# Side-chain changes in a minibinder against a Flavobacteriaceae sigma-70 factor

The starting design was a helical minibinder of 87 residues, set against an RNA polymerase sigma-70 factor from Flavobacteriaceae. All structures and outcomes described here are computational predictions, untested by experiment.

Target sequence: MGEVDYKLLLKELKNSNEAAFKNLFQDYCPKVKSFLISVNLKKDLEDVIQETFITVWNKRETIDLEKSFDSYLFTIAKNYALKTLRKQVFVELQTPEIKIEEDSQNPENGLDLAFYNKTISSSLDRLPPKSKEVFKMRRYEGMSTKQVAEKLGIAPKTVENYMNTALSKLRKDLEHLTPLIVFFLLP

Starting binder sequence: SIPEEIEKSFDKLIEMVDEGKPESEIIKAARKMIKYFKKKLEKLGKNSPKIRKLLLSLLIYQIIQILKPFKKSIEEFEKEIIKEFSQ

In silico complex, binder last:
């Protein structure tokens, strides 16, 4: 939800008013920056901010005044953040595996997998017991649906239902973090 | 390169949405994109399955954000993708 006068500001932006754009940037830049920091995007922070607002300016004529500008803006920011994260992960994929040690020189250069694993673990502790048990067997122990069904003495469909419940609750609990955490747990 | 192919595929998917292509056609293209890159990435990261899954998850998540305007179909799409990758 924005301030009462944002519809007028957006109308001026659509008319290519540079002062309106500057006011929008000043109001929203801190919010976008906070979001990017929350997803651990430190190295390319300024570039993602620049690309986000350049896109807003370039597409200003198409902005829908009847829809949330916040949602529009953060969708653009998320897309650029995801592009940056994919590039970082792709570099990591091609790098030979190295033993993970504490990096006292520059701890900000890599993915913070420990943070994501801890956050996921906290959310797992809030799952209903059966859903948590099935989820751990499927994802952490690498068991197939059939194997879990046999071990627990339940139907394979029941295993699928517990998994769906777990994934649904994790997605909801982690909505404020990127869904990467949920997909990071996929087999 | 694979990163450039990924970005071109996203550009094409976004263009289809902007042009107002039918929802079924856009979802079909999204499925094709996922299958293509899953196969490509399986060859690159054989010894790094967690990192490979993370990259594929980033792809799938962004596709889902692009498909958000098609709310009813996106829930079915998400369920199918999760099931496919659970096997």
């Amino acid at each position: 939800m924005g301030e009462v006068d944002y519809k007028l500001l957006l109308k001026e932006l659509k008319n290519s008013n540079e002062a309106a754009f500057k006011n929008l940037f000043q109001d929203y830049c801190p919010k976008v920056k906070s979001f990017l920091i929350s997803v651990n995007l430190k190295k390319d922070l300024e570039d993602v901010i620049q690309e986000t607002f350049i896109t807003v300016w370039n597409k200003r004529e198409t902005i829908d005044l009847e829809k949330s500008f916040d949602s529009y803006l953060f969708t653009i920011a998320k897309n650029y953040a995801l592009k940056t994260l994919r590039k970082q992960v792709f570099v990591e994929l091609q790098t030979p595996e190295i033993k993970i040690e504490e990096d006292s020189q520059n701890p900000e250069n890599g993915l913070d997998l420990a943070f994501y694993n801890k956050t996921i673990s906290s959310s797992l502790d809030r799952l209903p017991p059966k859903s948590k048990e099935v989820f751990k067997m499927r994802r952490y122990e690498g068991m197939s649906t059939k194997q879990v069904a046999e071990k627990l003495g339940i139907a394979p469909k029941t295993v699928e239902n517990y998994m769906n419940t777990a994934l649904s609750k994790l997605r909801k609990d982690l909505e404020h973090l990127t869904p990467l955490i949920v997909f990071f747990l996929l087999p | 390169s694979i990163p450039e192919e990924i970005e071109k595929s996203f550009d094409k998917l976004i263009e289809m949405v902007d042009e107002g292509k039918p929802e079924s056609e856009i979802i079909k293209a999204a499925r094709k994109m996922i299958k293509y890159f899953k196969k490509k990435l399986e060859k690159l990261g054989k010894n790094s399955p967690k990192i490979r899954k993370l990259l594929l998850s980033l792809l799938i998540y962004q596709i889902i954000q692009i498909l958000k305007p098609f709310k009813k179909s996106i829930e079915e799409f998400e369920k199918e993708i999760i099931k496919e990758f659970s096997q």

The binder's first and third helices lay along a helical stretch of the target running from Lys78 to Leu93. Target Arg86 was central, forming a salt bridge with binder Glu7 and a hydrogen bond with binder Gln62, while binder Ile6, Phe10, Leu55, Leu58 and Leu59 packed around it. Binder Ile2, Pro3, Leu44, Ile51, Leu54 and Leu55 covered a hydrophobic patch formed by target Val89, Phe90 and Leu93. Toward the other end, binder Tyr61 and Gln62 rested on target Leu82, and binder Lys68 lay near the like charge of target Lys78.

## Variant 1

Phe85Met, in the binder's fourth helix, left predicted binding about the same, and the starting design remained the baseline. The phenylalanine had no stable target contact, and the methionine only grazed target Asp112. The pose shifted, bringing binder Ile60 against target Leu113 and letting binder Lys68 hydrogen-bond to the backbone of target Arg139, without net benefit.

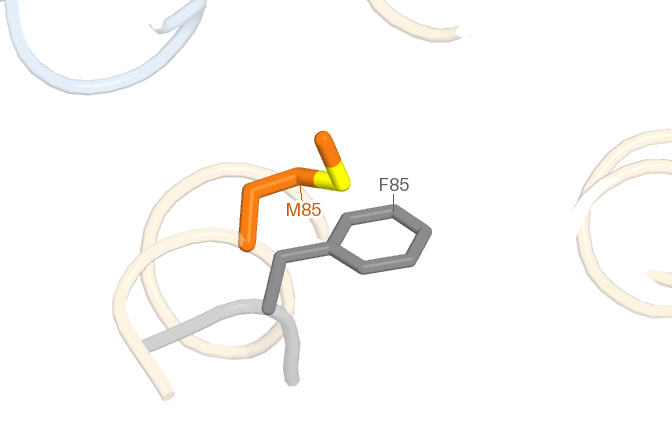
Phe85Met, with the old binder overlaid on the new pose and no target residue near enough to draw; close-ups show old side chains in gray, new ones in orange and target residues in blue. The close-ups each come from a single predicted structure, whose polar contacts are dashed; the description keeps to bonds found in a majority of the models.

## Variant 2

The combination of Phe10Met, Leu54Met and Ile82Val ranked lower than the baseline. Binder Phe10 had lain against target Arg86, and binder Leu54 against target Val89 and Leu111, while binder Ile82 had no steady partner. The variant could not be placed reliably. Flexible methionines may have filled the two contact sites less well, but no mutation was tested separately.

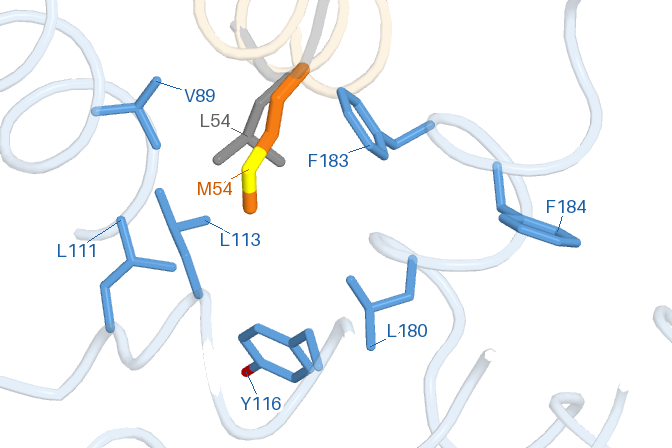
Leu54Met, shown with target residues including Val89, Leu111 and Leu113.

## Variant 3

With Lys53Tyr, Gln62Lys and Ser86Phe, predicted binding was far weaker. Of the three original residues, only Gln62 had engaged the target steadily, at Leu82 and Arg86. No dependable pose emerged. Lysine would replace a hydrogen-bond acceptor with a positive charge beside the target arginine, a plausible penalty, although the two new aromatic residues may also have contributed.

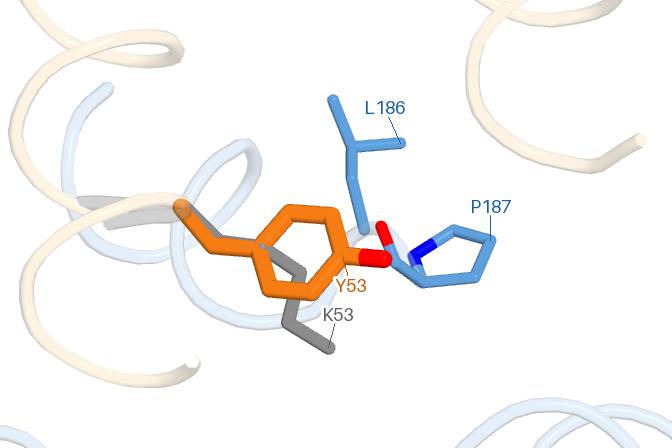
Lys53Tyr, overlaid on the earlier pose, with target Leu186 and Pro187.

## Variant 4

A variant carrying Ile2Val, Phe10Tyr and Tyr61Leu was inferior by the score. It adopted a different pose, in which binder Leu61 kept the tyrosine's partner, target Leu82, and also reached target Phe35, Val39 and Ala81. In the binder's first helix, positions 2 and 10 lost their respective contacts with target Phe90 and Arg86. The new hydrophobic packing apparently did not repay what the rearrangement cost.

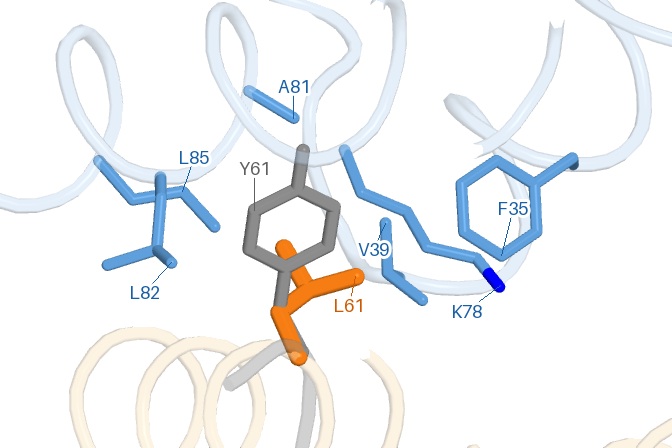
Tyr61Leu, with the old binder overlaid on the new pose, among target residues including Phe35, Val39, Ala81 and Leu82.

## Variant 5

Together, Phe10Ile, Ile60Met and Gln62Met were expected to reduce affinity sharply. Binder Phe10 and Gln62 had both touched target Arg86, whereas binder Ile60 had no consistent contact. The new pose was uncertain. Removing an aromatic ring and a hydrogen-bonding amide from around the same arginine may have undermined the center of the interface.

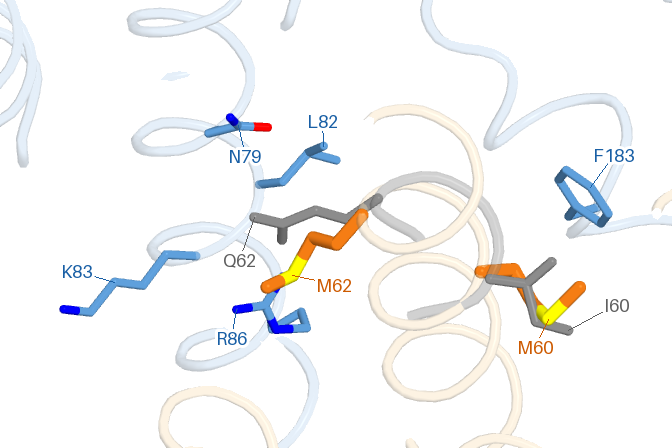
Gln62Met and Ile60Met, overlaid on the earlier pose, with target residues including Leu82, Arg86 and Phe183.

## Variant 6

The binder bearing Ile6Tyr, Leu55Tyr and Leu59Thr was predicted to bind more weakly. In a shifted pose, binder Tyr55 retained the leucine's contacts with target Arg86, Val89 and Phe90. However, binder Tyr6 no longer packed against that arginine, and the smaller, polar Thr59 only brushed it. Thinner nonpolar cover around the arginine was a likely contributor.

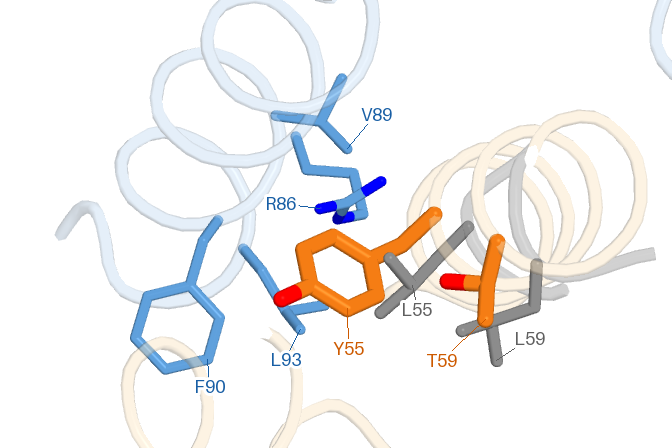
Leu55Tyr and Leu59Thr beside target Arg86, Val89, Phe90 and Leu93.

## Variant 7

Ser48Leu, Pro49Ser and Gln62Glu lowered the design's rank. Binder Ser48, in a loop, had only skimmed target Leu93, and binder Pro49, in the third helix, had no lasting contact. Glutamate might in principle pair with target Arg86 in place of the glutamine's hydrogen bond, but the variant had no reliable pose, and the contacts left the decline unexplained.

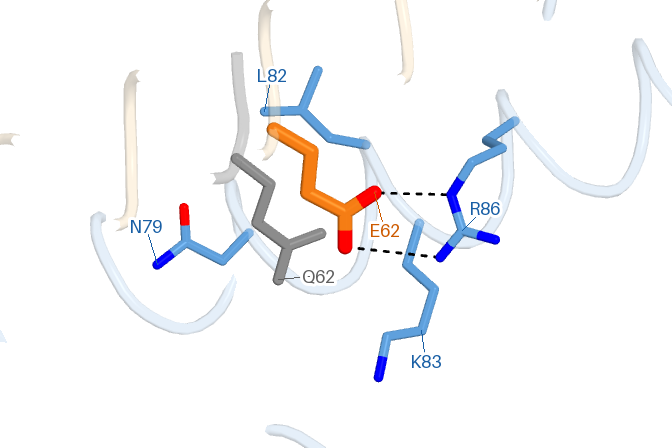
Gln62Glu with target Asn79, Leu82, Lys83 and Arg86.

## Variant 8

The single mutation Leu44Tyr was expected to enhance affinity, and this variant became the baseline. From its binder loop, the leucine had reached only target Phe90, whereas the tyrosine also lay against target Leu93 and Gln94. The broad ring probably covered this patch more fully. An accompanying shift in pose brought binder Asn47 onto target Glu97 and binder Phe85 onto target Leu186, so part of the benefit may have been indirect.

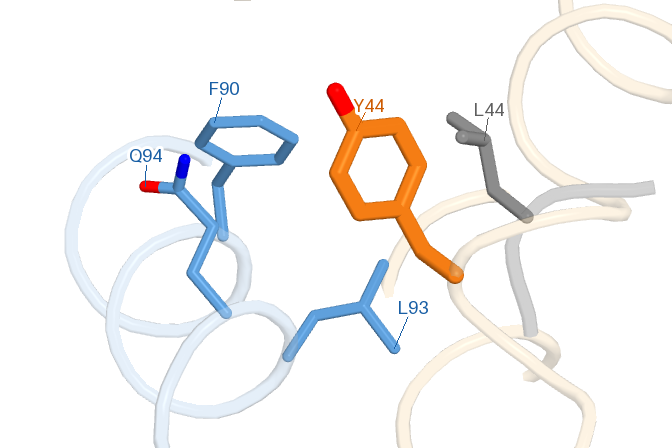
Leu44Tyr beside target Phe90, Leu93 and Gln94.

## Variant 9

Adding Ser57Val, Tyr61Leu and Gln62Leu to the third helix gave a design that ranked far below the new baseline. In that baseline, binder Ser57 touched target Val182 and Phe183, and binder Tyr61 lay among target Lys78, Leu82, Thr178 and Val182. The variant's placement was unresolved. Leucine at binder position 62 could not preserve the side-chain hydrogen bond to target Arg86, which may have compounded disturbances at the other two sites.

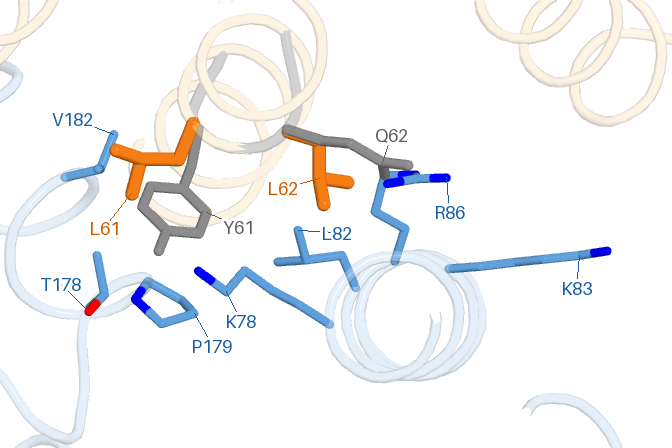
Tyr61Leu and Gln62Leu, overlaid on the earlier pose, with target residues including Lys78, Leu82, Arg86 and Val182.

## Variant 10

After Leu54His, Gln62Tyr and Ser86Asp, predicted binding was much weaker. Binder Leu54 had occupied a hydrophobic site among target Val89, Leu111 and Phe183, while binder Ser86 had lightly touched target Leu185 and Pro187. No trustworthy pose was obtained. Polar histidine and charged aspartate probably suited these surroundings poorly, and tyrosine may have been too bulky to reproduce the glutamine's bond to target Arg86.

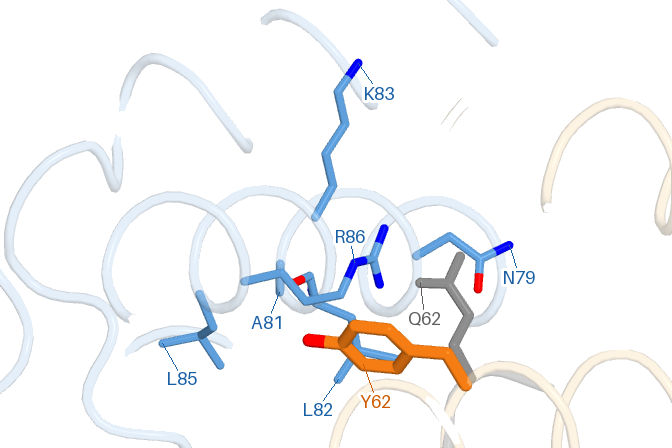
Gln62Tyr, overlaid on the earlier pose, with target residues including Leu82, Leu85 and Arg86.

## Variant 11

Phe10Lys, Asn47Tyr and Phe85Ile made the design markedly inferior by the score. The replaced residues had contacted separate parts of the target: Arg86, Glu97, and the Leu186 and Pro187 pair, respectively. Lysine near the target arginine could have been repulsive, but the variant could not be positioned with confidence, and the loss could not be assigned to one mutation.

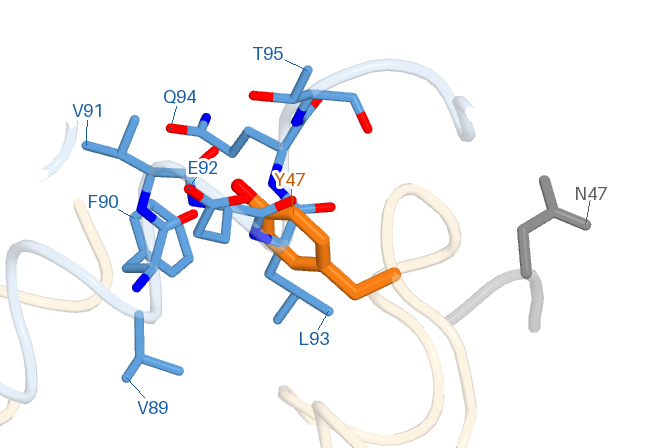
Asn47Tyr, overlaid on the earlier pose, with target residues Val89 through Thr95.

## Variant 12

With Ser48Gln, Leu55Phe and Lys68Arg, the design ranked about level with the baseline and was not carried forward. Binder Gln48 hydrogen-bonded to the backbone of target Thr95, where serine had merely grazed target Leu93. Binder Phe55 added target Leu93 to the leucine's contacts, and binder position 68, previously unengaged, brushed target Arg139 and Tyr140.

The shifted pose brought binder Tyr61 and Ile82 onto target Leu113. It also parted binder Tyr44, Asn47 and Lys53 from target Leu93, Glu97 and Pro187, respectively, so gains and losses may have canceled.

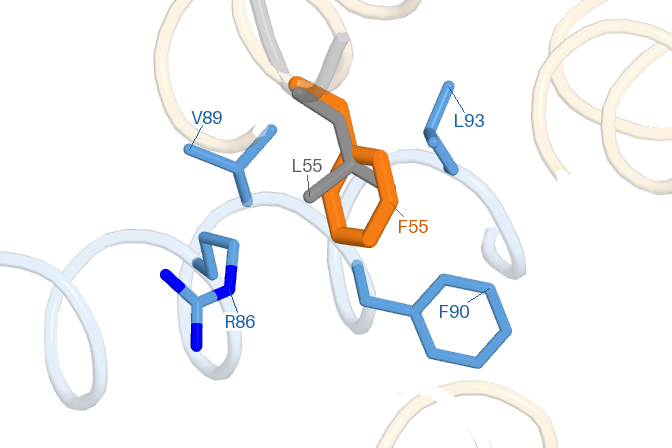
Leu55Phe, with the old binder overlaid on the new pose, beside target Arg86, Val89, Phe90 and Leu93.

## Variant 13

Ile2Met made no appreciable difference to predicted affinity, and the baseline stood. Methionine rested on target Phe90 as isoleucine had, suggesting that either nonpolar side chain served at this end of the first helix. The pose shifted, separating binder Leu41 from target Phe90 and binder Lys53 from target Pro187 at no evident cost.

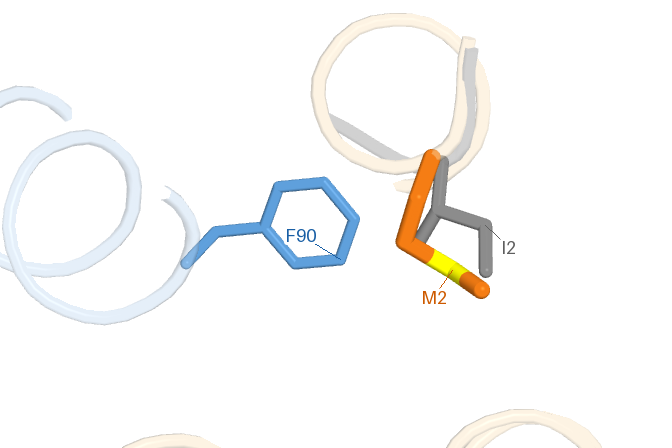
Ile2Met beside target Phe90.

## Variant 14

The variant combining Leu55Phe, Tyr61Leu and Lys68Arg was predicted to bind more tightly and became the baseline. Binder Phe55 again reached target Leu93 as well as Arg86, Val89 and Phe90. Binder Leu61 kept target Leu82 but exchanged the tyrosine's other partners for target Phe184 and Leu185. Unlike the unengaged lysine, binder Arg68 hydrogen-bonded to the backbone of those last two residues and lay against target Pro187.

As the pose shifted, binder Ile82 met target Leu113, Ala114 and Asn117, while binder Phe10, Leu41 and Asn47 lost contacts. Tyr61Leu had appeared in lower-ranked variants and the other two mutations in a neutral one, so the gain may have depended on Leu61 and Arg68 jointly holding the target's C-terminal segment.

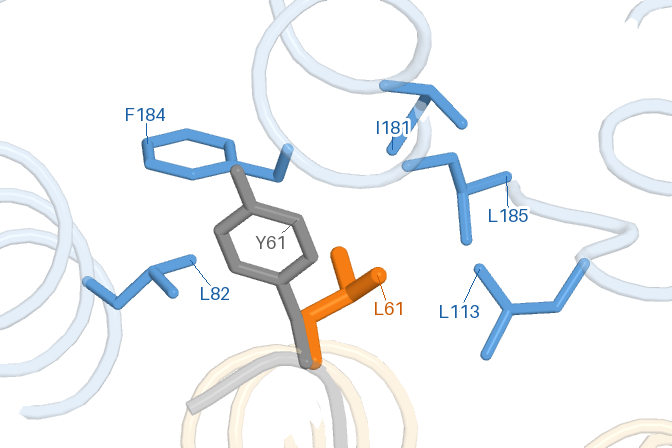
Tyr61Leu, with the old binder overlaid on the new pose, among target residues including Leu82, Phe184 and Leu185.

## Variant 15

On its own, Gln62Asp was expected to reduce affinity. Aspartate still touched target Leu82 and replaced the hydrogen bond to target Arg86 with a salt bridge. However, binder Leu61 lost target Leu82, and binder Arg68 lost its bond to the backbone of target Phe184. The shorter, charged side chain may have paired with the arginine at the expense of neighboring contacts, and would also be costlier to remove from water.

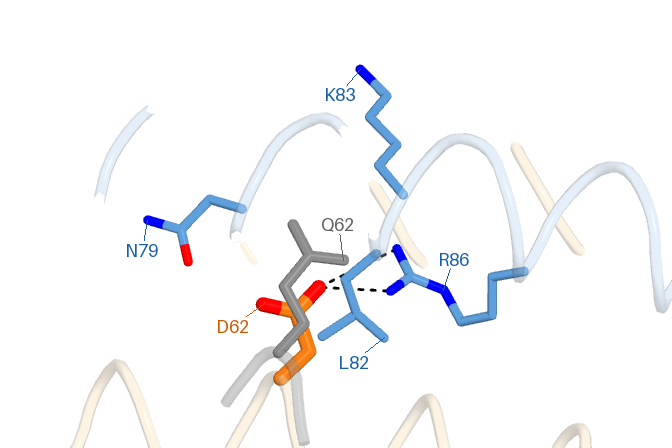
Gln62Asp with target Asn79, Leu82, Lys83 and Arg86.

## Variant 16

Ile2Met, Ser48Gln and Ser57Val together were superior by the score, and all three entered the baseline. Binder Met2 stayed on target Phe90, and binder Gln48 lightly touched target Glu92, Leu93 and Thr95, where serine had made no steady contact. Binder Val57 kept target Leu113 but gave up target Leu111, which binder Lys53 now met. Valine plausibly suited this leucine surface better than serine, and Ile2Met had been neutral on an earlier baseline, but the source of the gain was not isolated.

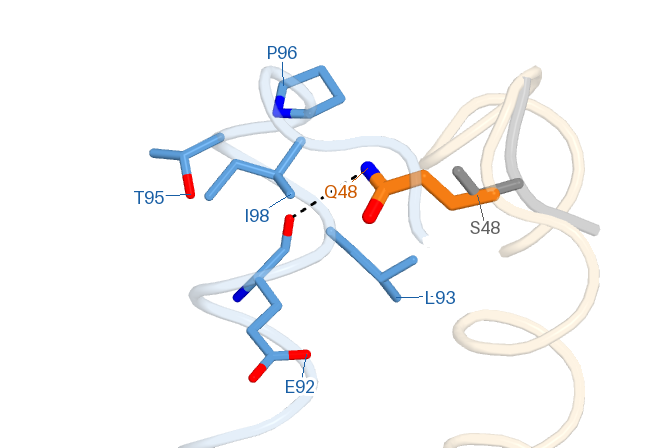
Ser48Gln with target residues including Glu92, Leu93 and Thr95.

## Variant 17

Glu7Ala, in the first helix, made predicted binding far weaker. The glutamate had formed salt bridges with target Lys83 and Arg86, whereas the short, uncharged alanine made no stable contact. Binder Arg68 also lost its hydrogen bonds to the backbone of target Phe184 and Leu185, suggesting that the charge pairing helped align the wider interface.

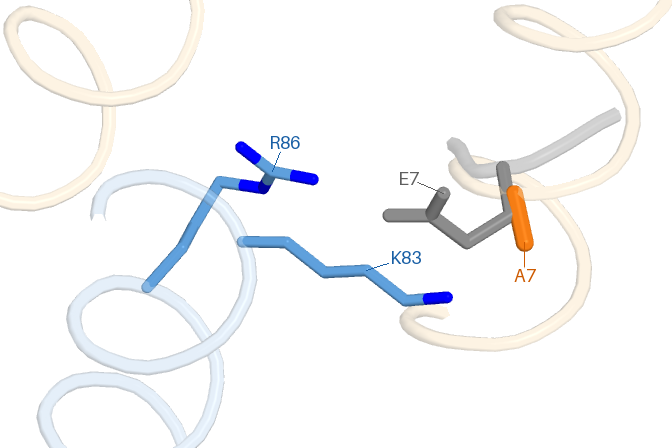
Glu7Ala beside target Lys83 and Arg86.

## The final design and the target's preferences

Variant 16 was the best design overall and ranked far above the start. It carried Ile2Met, Leu44Tyr, Ser48Gln, Leu55Phe, Ser57Val, Tyr61Leu and Lys68Arg, and its interface was predicted with confidence.

Final binder sequence: SMPEEIEKSFDKLIEMVDEGKPESEIIKAARKMIKYFKKKLEKYGKNQPKIRKLFLVLLILQIIQILRPFKKSIEEFEKEIIKEFSQ

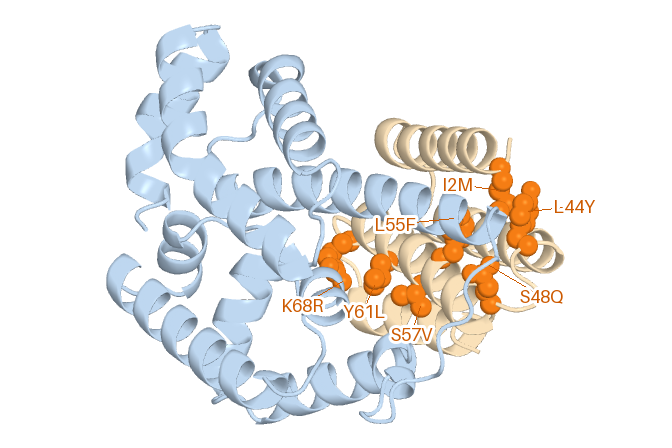
The final complex, with the target in pale blue, the binder in pale orange and side chains that differ from the start as orange spheres.

The predictions favored a binder organized around target Arg86, with an acidic residue at binder position 7, glutamine at 62 and nonpolar packing from positions 55, 58 and 59. Over target Phe90 and Leu93, they favored tyrosine at binder position 44, the only gain traced to a single mutation, and accepted phenylalanine at 55 and either isoleucine or methionine at 2. In combination with other changes, they favored binder Leu61 and Arg68 against the target's C-terminal segment, with binder Val57, Ile60 and Ile82 giving hydrophobic cover to target Leu113.

The changes to avoid, by these predictions, were removing the carboxylate at binder position 7 and replacing binder Gln62. Every variant altered at 62 ranked lower, even with a charge complementary to the target arginine, although only aspartate was tested alone. Replacing binder Phe10, or putting polar residues at 54 or 59, was also disfavored, on the weaker evidence of combined mutations.